# Editing a minibinder against yeast HCH1

The surface covered by this binder lies on HCH1, an Hsp90 co-chaperone from Saccharomyces cerevisiae. Its strands offer a largely hydrophobic patch, flanked by an acidic loop and a cluster of basic side chains.

Target sequence: MVVLNPNNWHWVDKNTLPWSKDYLNGKLTSLSTVSSDGKSKIELTQVSSITGDSNVSQRKGKPICYFDLQLSMNVKVTNLDTNKDDEDDDGILADGKLEIPEFMHDESDIPILSQGFDAFDGLVRSEFVPKVVETLLKYQDDLIKEHSKDIQV

Starting binder, 92 residues: NNINLSRREYRKLYFLFLLMLNRLLDLVEEGGPEYDIQYYYDEFMRQAKDPDVRAVLLDVFYAAEEDYKDNPADYIDYMTTRRAISLVRAVQ

Computed backbone of the complex, before any changes:
């Protein structure tokens, strides 16, 4: 039986999952947009789960990364174009989930599943999901930049 | 022989083998103990007994070889990577 045991060696290997959870939570929960017709607001309210692995290593100023993450996010659609006759009406039109089963390094195709938006699924997918994808596509470069600042000789 | 690695398994092995190669390269360049250097060669050969794993090892090594090729600053890394390729390819 073969044993793989690369521990306690000269090169830098960082477990970047804790940083990645903070980074992604901060970036994703700041996402909100107003629909193109001006009638709805779409907000990412919570990152309910981030699981998987994230690692950075560096040799001779050349960083390498590995990540394979699964994300679950709550997204709310609220009504901006209401004649609010009822002050207790919170205007929630949909409260659903975006699921990312596979977010991996060196991939630009990020499958996103939407659930629970009913009539607003099309709006969320056409006007909000691209902003989620745009945010996620910046993660790899930011991960590497943050964790490769100290070049080893 | 009919078993293929999933994309996720491939990427994880690729990363781990690249880390192992980088460790070997550091050891050779720094003149580390021969026992530690030989450990990595032996582990590569042991892992290469599985044809699917050998394919991932060779993918890592060939990509590294190409990066080091024709750069005088990378000559030691180049020659070390070529030795690893030779050893892994010789595994039955």
């Amino acid at each position: 039986m073969v044993v793989l045991n690369p521990n306690n060696w000269h090169w830098v290997d960082k477990n970047t999952l804790p940083w990645s959870k903070d980074y992604l939570n901060g970036k994703l929960t700041s996402l909100s947009t107003v629909s193109s017709d001006g009638k709805s607001k779409i907000e990412l309210t919570q990152v309910s789960s981030i699981t998987g692995d994230s690692n950075v290593s560096q040799r001779k100023g050349k960083p390498i990364c590995y990540f394979d993450l699964q994300l679950s996010m709550n997204v709310k659609v609220t009504n901006l174009d209401t004649n609010k006759d009822d002050e207790d009406d919170d205007g929630i039109l949909a409260d659903g989930k975006l699921e990312i089963p596979e977010f991996m390094h060196d991939e630009s195709d990020i499958p996103i599943l939407s659930q629970g938006f009913d009539a607003f699924d099309g709006l969320v997918r056409s006007e909000f999901v691209p902003k989620v994808v745009e945010t996620l596509l910046k993660y790899q470069d930011d991960l590497i930049k943050e964790h490769s600042k100290d070049i080893q000789v | 022989n009919n078993i293929n690695l999933s994309r996720r398994e491939y990427r994880k092995l690729y990363f781990l083998f690249l880390l192992m190669l980088n460790r070997l390269l550091d050891l050779v360049e720094e003149g580390g103990p021969e026992y530690d250097i030989q450990y990595y060669y032996d582990e590569f050969m042991r892992q290469a007994k599985d044809p699917d794993v050998r394919a991932v090892l060779l993918d890592v090594f060939y990509a590294a070889e190409e990066d080091y090729k024709d750069n005088p600053a990378d000559y030691i890394d180049y020659m070390t990577t070529r030795r690893a390729i030779s050893l892994v390819r010789a595994v039955q």

The binder's first helix made most of the starting contacts, running from the target's acidic Glu102 and Glu107, across Ile64, Cys65 and Tyr66, to Arg59 and Lys60. Each variant was made from the running best and compared with it. All structures and binding outcomes here were estimated by computation, and none was measured.

## L19M+D26Y

In helix 1, binder Leu19 rested against target Trp11, and binder Asp26 formed a salt bridge with target Arg59. With L19M+D26Y in place, the binder was predicted to underperform the starting design.

The methionine reached target Trp11, Asp13 and Ser57, while the tyrosine lay against target Trp9 and Trp11 in a shifted pose. The lost charge pair may have outweighed these contacts, though neither edit was tested alone.

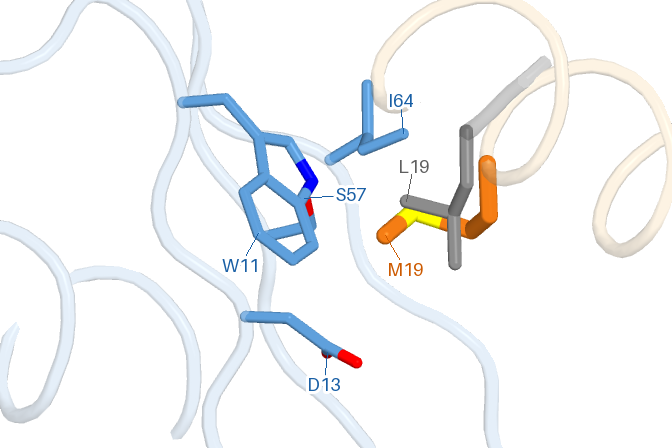
L19M is shown with target Trp11, Asp13, Ser57 and Ile64, with the old side chain gray, the new one orange and target residues blue. Each close-up shows one of several predicted models, with close polar atoms joined by dashes; the description keeps to bonds found in a majority of the models.

## F15L

Binder Phe15, midway along helix 1, lay across target Asn55, Ile64, Cys65 and Tyr66. Provided F15L was present, the binder's hold was expected to loosen.

Leucine kept target Ile64 and Tyr66 and reached His105, but lost Asn55 and Cys65. The binder moved, and its Arg7 and Arg8 each lost a salt bridge. A broad aromatic ring probably covered this patch better than a smaller, branched side chain.

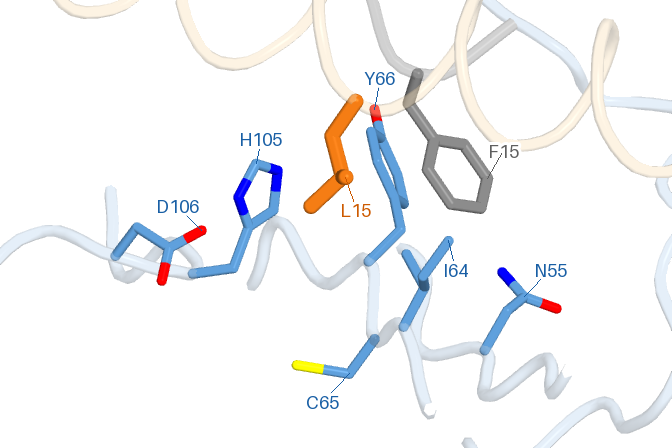
F15L is shown with target Asn55, Ile64, Cys65, Tyr66 and His105.

## L25E+R46V

Binder Leu25 in helix 1 leaned on target Arg59, and binder Arg46 in helix 2 touched target Val2. Introduced into the running best, L25E+R46V produced a loss in predicted binding.

The valine only grazed the target's N-terminus. The glutamate paired with target Arg59, but binder Asp26 and Glu29 lost their bridges to it, suggesting that the new acid competed for an occupied partner.

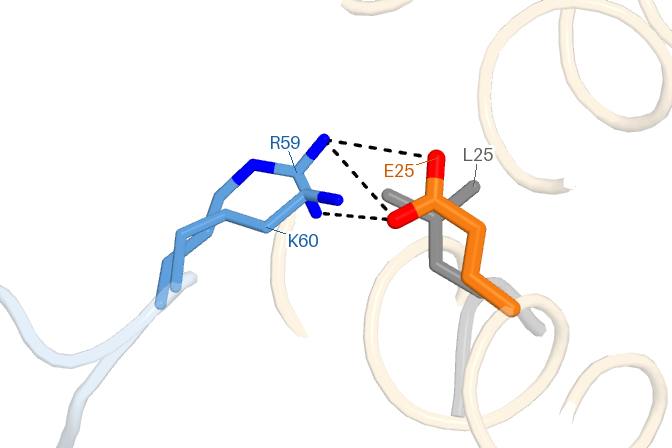
L25E is shown beside target Arg59 and Lys60.

## L27N+Y68D

Binder Leu27 in helix 1 had no lasting target contact, and binder Tyr68 in helix 3 merely brushed target Arg59. Modelled in complex with the target, the L27N+Y68D variant was seemingly a weaker binder, so the starting design remained the running best.

The asparagine also stayed off the target, while the aspartate bridged to target Lys60. The pose changed, costing binder Leu18 its contact with target Ile64 and binder Asp26 its bridge to target Arg59. Replacing two bulky residues with small polar ones may have disturbed the binder's own packing.

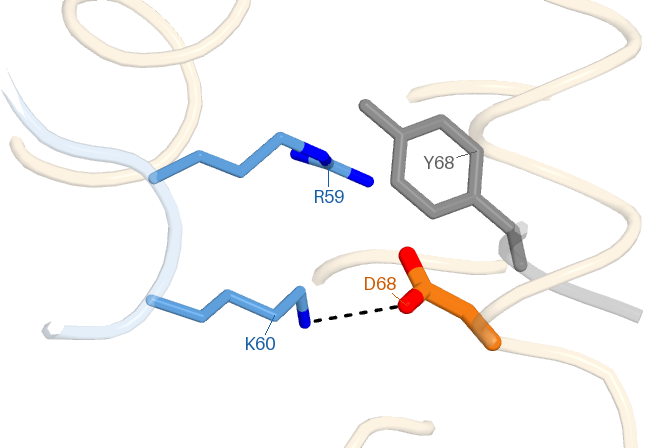
Y68D is shown beside target Arg59 and Lys60.

## R11K+D36E

Binder Arg11 in helix 1 touched target Met104, hydrogen-bonded to the His105 backbone and paired with Glu107. Binder Asp36 in helix 2 had no consistent target partner. With R11K+D36E in place, the modelled binder appeared to outbind the running best, and both edits were carried forward.

Lysine preserved those interactions and also nestled against target His105 and Glu107, while binder Arg7 gained contact with target Met104. The new glutamate stayed off the interface. A closer fit to the acidic loop is plausible, but the gain cannot be assigned to either edit.

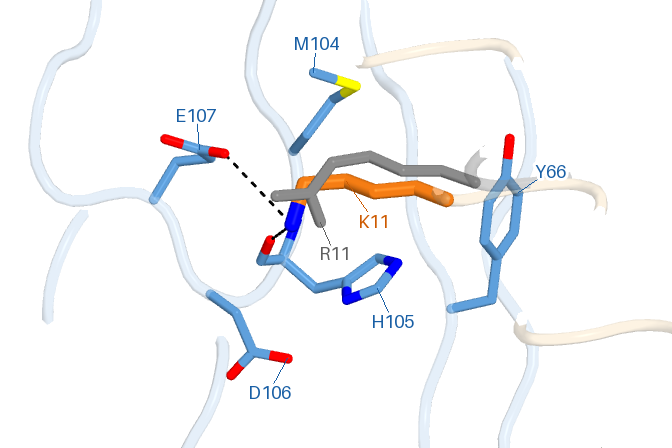
R11K is shown with target Met104, His105, Asp106 and Glu107.

## R8Y+M20H

In helix 1, binder Arg8 formed a salt bridge with target Asp68, while binder Met20 had no stable contact in the running best. With R8Y+M20H present, the binder's hold was expected to slacken.

Tyrosine still touched target Asp68 but could not complement its charge. Histidine met target Trp9 and hydrogen-bonded to the Asn8 backbone. The binder shifted, and its Asp67 lost the bridge to target Lys62. Losing two charge pairs probably cost more than the new contacts returned.

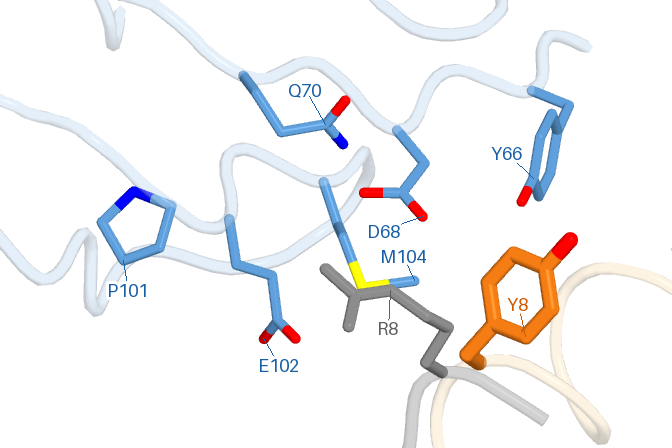
R8Y is shown with target Tyr66, Asp68, Glu102 and Met104.

## R7K+R23A

Binder Arg7 paired with target Glu102 and Glu107 and touched Met104; farther along helix 1, binder Arg23 lay against target Trp11. Introduced into the running best, R7K+R23A produced a gain in predicted binding, and both edits were kept.

Lysine retained the bridge to target Glu102 and rested against Met104 and Glu107, while alanine just grazed target His10. These contacts do not readily explain the gain, and either edit could have been responsible.

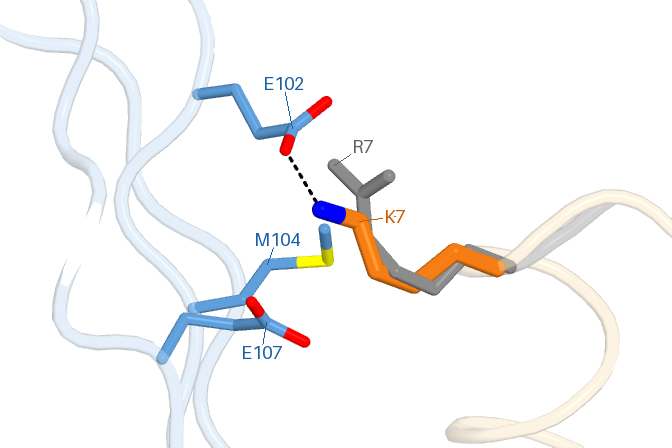
R7K is shown with target Glu102, Met104 and Glu107.

## Q47W+D67E

Binder Gln47 in helix 2 now had no regular target contact, and binder Asp67 in helix 3 paired with target Lys62. The modelled Q47W+D67E variant was seemingly no different as a binder and was not kept.

Although the pose moved, glutamate maintained the bridge and lay along target Lys62, and tryptophan found no steady partner. Either acid apparently served at position 67.

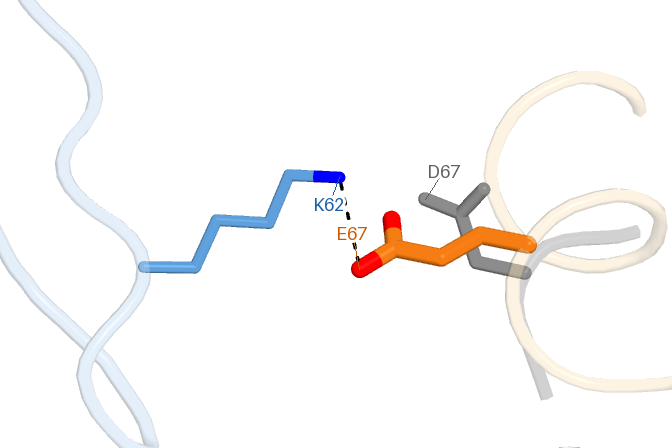
D67E is shown beside target Lys62.

## L25D

Binder Leu25 still rested against target Arg59. With L25D in place, the binder was predicted to fall far short of the running best.

The complex could not be modelled with confidence, so no new contacts could be described. Aspartate offers little nonpolar surface to an arginine's long side chain and is poorly suited to helices. It also added negative charge near binder Asp26 and Glu29, a possible liability shared with the earlier L25E variant.

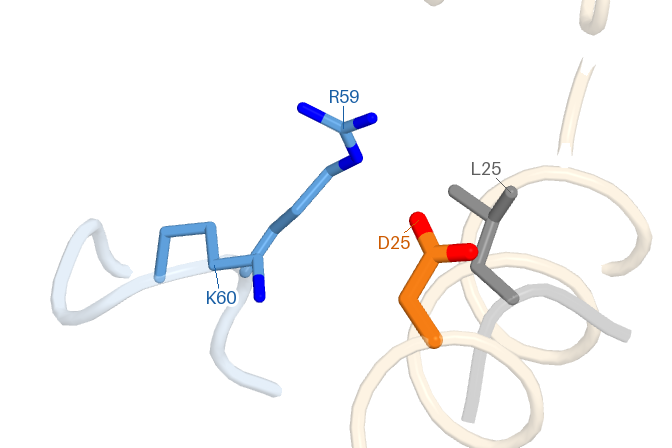
The site of L25D is shown with target Arg59 and Lys60.

## K12F+Y39A

Binder Lys12 in helix 1 lay against target Tyr66, and binder Tyr39 in helix 2 skimmed target Asn7. Provided K12F+Y39A was present, the binder's hold was expected to stay about the same, and the running best was unchanged.

Phenylalanine kept the contact with target Tyr66, while alanine had no lasting partner. The tyrosine ring may have accepted a lysine's hydrocarbon stem about as readily as another ring.

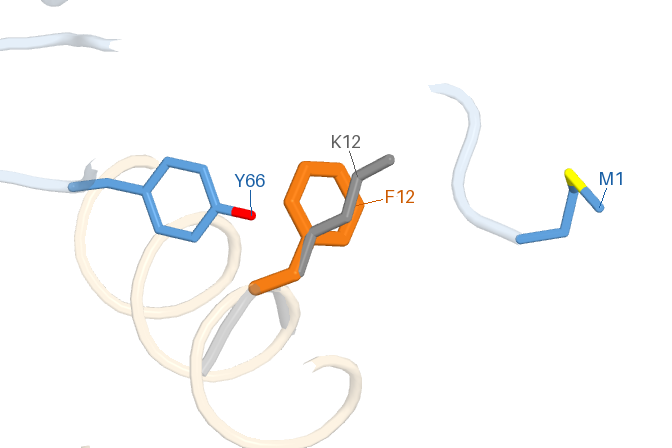
K12F is shown with target Met1 and Tyr66.

## F15L+Y40L

Binder Phe15 still covered target Asn55, Ile64, Cys65 and Tyr66, while binder Tyr40 in helix 2 lightly touched target His10. Introduced into the running best, F15L+Y40L lowered predicted binding.

Binder Leu15 touched only target Leu4 and Tyr66, and binder Leu40 made no persistent contact. The result agreed with F15L alone, again suggesting poorer coverage of the central patch, although Y40L may have contributed.

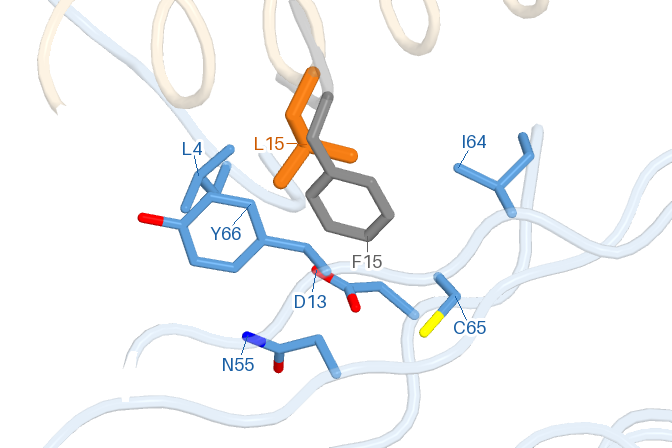
F15L is shown with target Leu4, Asn55, Ile64, Cys65 and Tyr66.

## L25Y+D77E

Binder Leu25 touched target Arg59, and binder Asp77 in helix 4 bridged to target Arg59 and Lys60. Modelled with the target, the L25Y+D77E variant seemed to bind about as well as the running best and was not carried forward.

Both new side chains lay against target Arg59, and glutamate preserved both bridges. Set beside the acidic replacements at position 25, this suggested that the site suited a bulky, uncharged residue without requiring leucine.

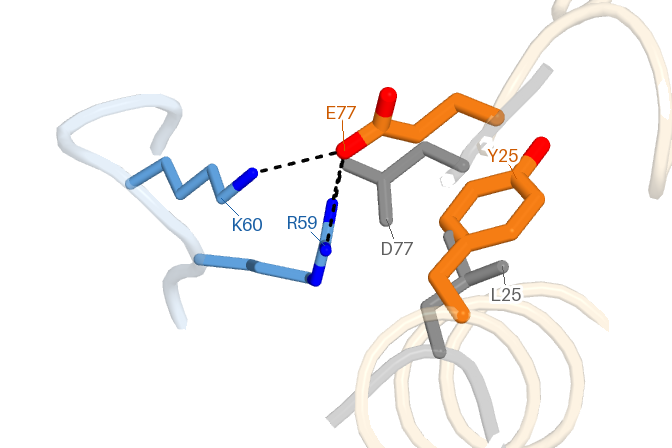
L25Y and D77E are shown with target Arg59 and Lys60.

## Y39A

Binder Tyr39 made only glancing contact with target Asn7. With Y39A alone in place, the binder was predicted to slightly outbind the running best, and the edit was kept.

Alanine made no regular target contact, so the interface offered no clear explanation for this small gain. The ring was apparently dispensable.

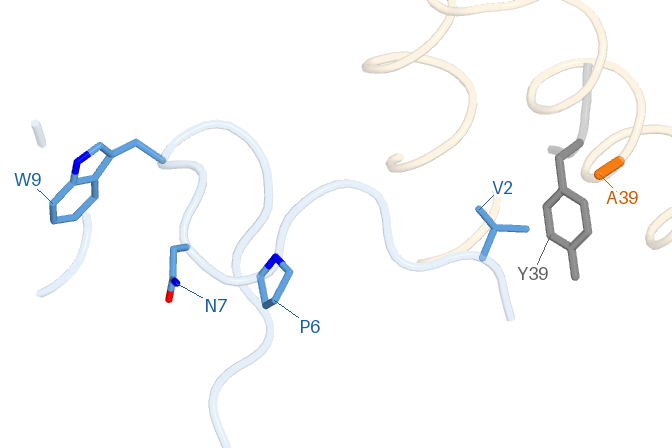
Y39A is shown with target Val2, Pro6, Asn7 and Trp9.

## K12F+F15W

Binder Lys12 and Phe15 both touched target Tyr66, and the phenylalanine also covered target Asn55, Ile64 and Cys65. With K12F+F15W present, the binder's hold was expected to remain much the same, and the pair was not adopted.

The new phenylalanine met target Tyr66, while tryptophan preserved the old ring's contacts and added target Val56. Unlike leucine, a larger aromatic residue seemed able to span the patch, though with no evident benefit in this pairing.

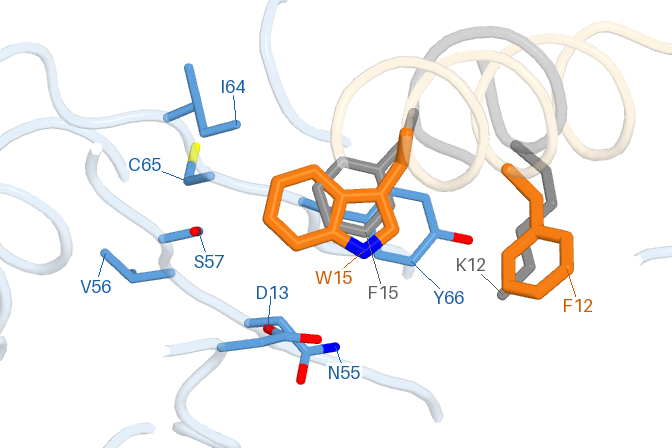
K12F and F15W are shown with target Asn55, Val56, Ile64, Cys65 and Tyr66.

## The resulting design

The best design overall carried R7K+R11K+R23A+D36E+Y39A. It was predicted to bind far better than the start, with a confidently modelled interface.

Final sequence: NNINLSKREYKKLYFLFLLMLNALLDLVEEGGPEYEIQAYYDEFMRQAKDPDVRAVLLDVFYAAEEDYKDNPADYIDYMTTRRAISLVRAVQ

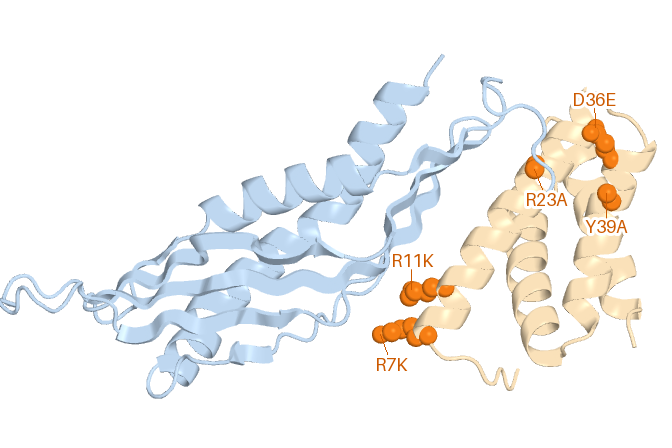
The final complex is shown with the target pale blue, the binder pale orange and side chains that differ from the start as orange spheres.

## What HCH1 wants from a binder

The predictions favored a helix whose chemistry followed the surface beneath it. At one end, positive binder residues at 7, 8 and 11 met target Glu102, Asp68 and Glu107. Lysine suited 7 and 11, although each arrived with a second edit. In the middle, an aromatic residue at binder position 15 covered target Asn55, Ile64, Cys65 and Tyr66, supported by nonpolar surface from binder positions 12 and 18.

At the other end, the models favored a bulky, uncharged binder residue at 25 against target Arg59, with binder acids at 26, 29, 67 and 77 facing target Arg59, Lys60 and Lys62. They disfavored leucine at 15, an acid at 25, especially aspartate, and variants that traded the salt bridges at 8 or 26 for aromatic contacts.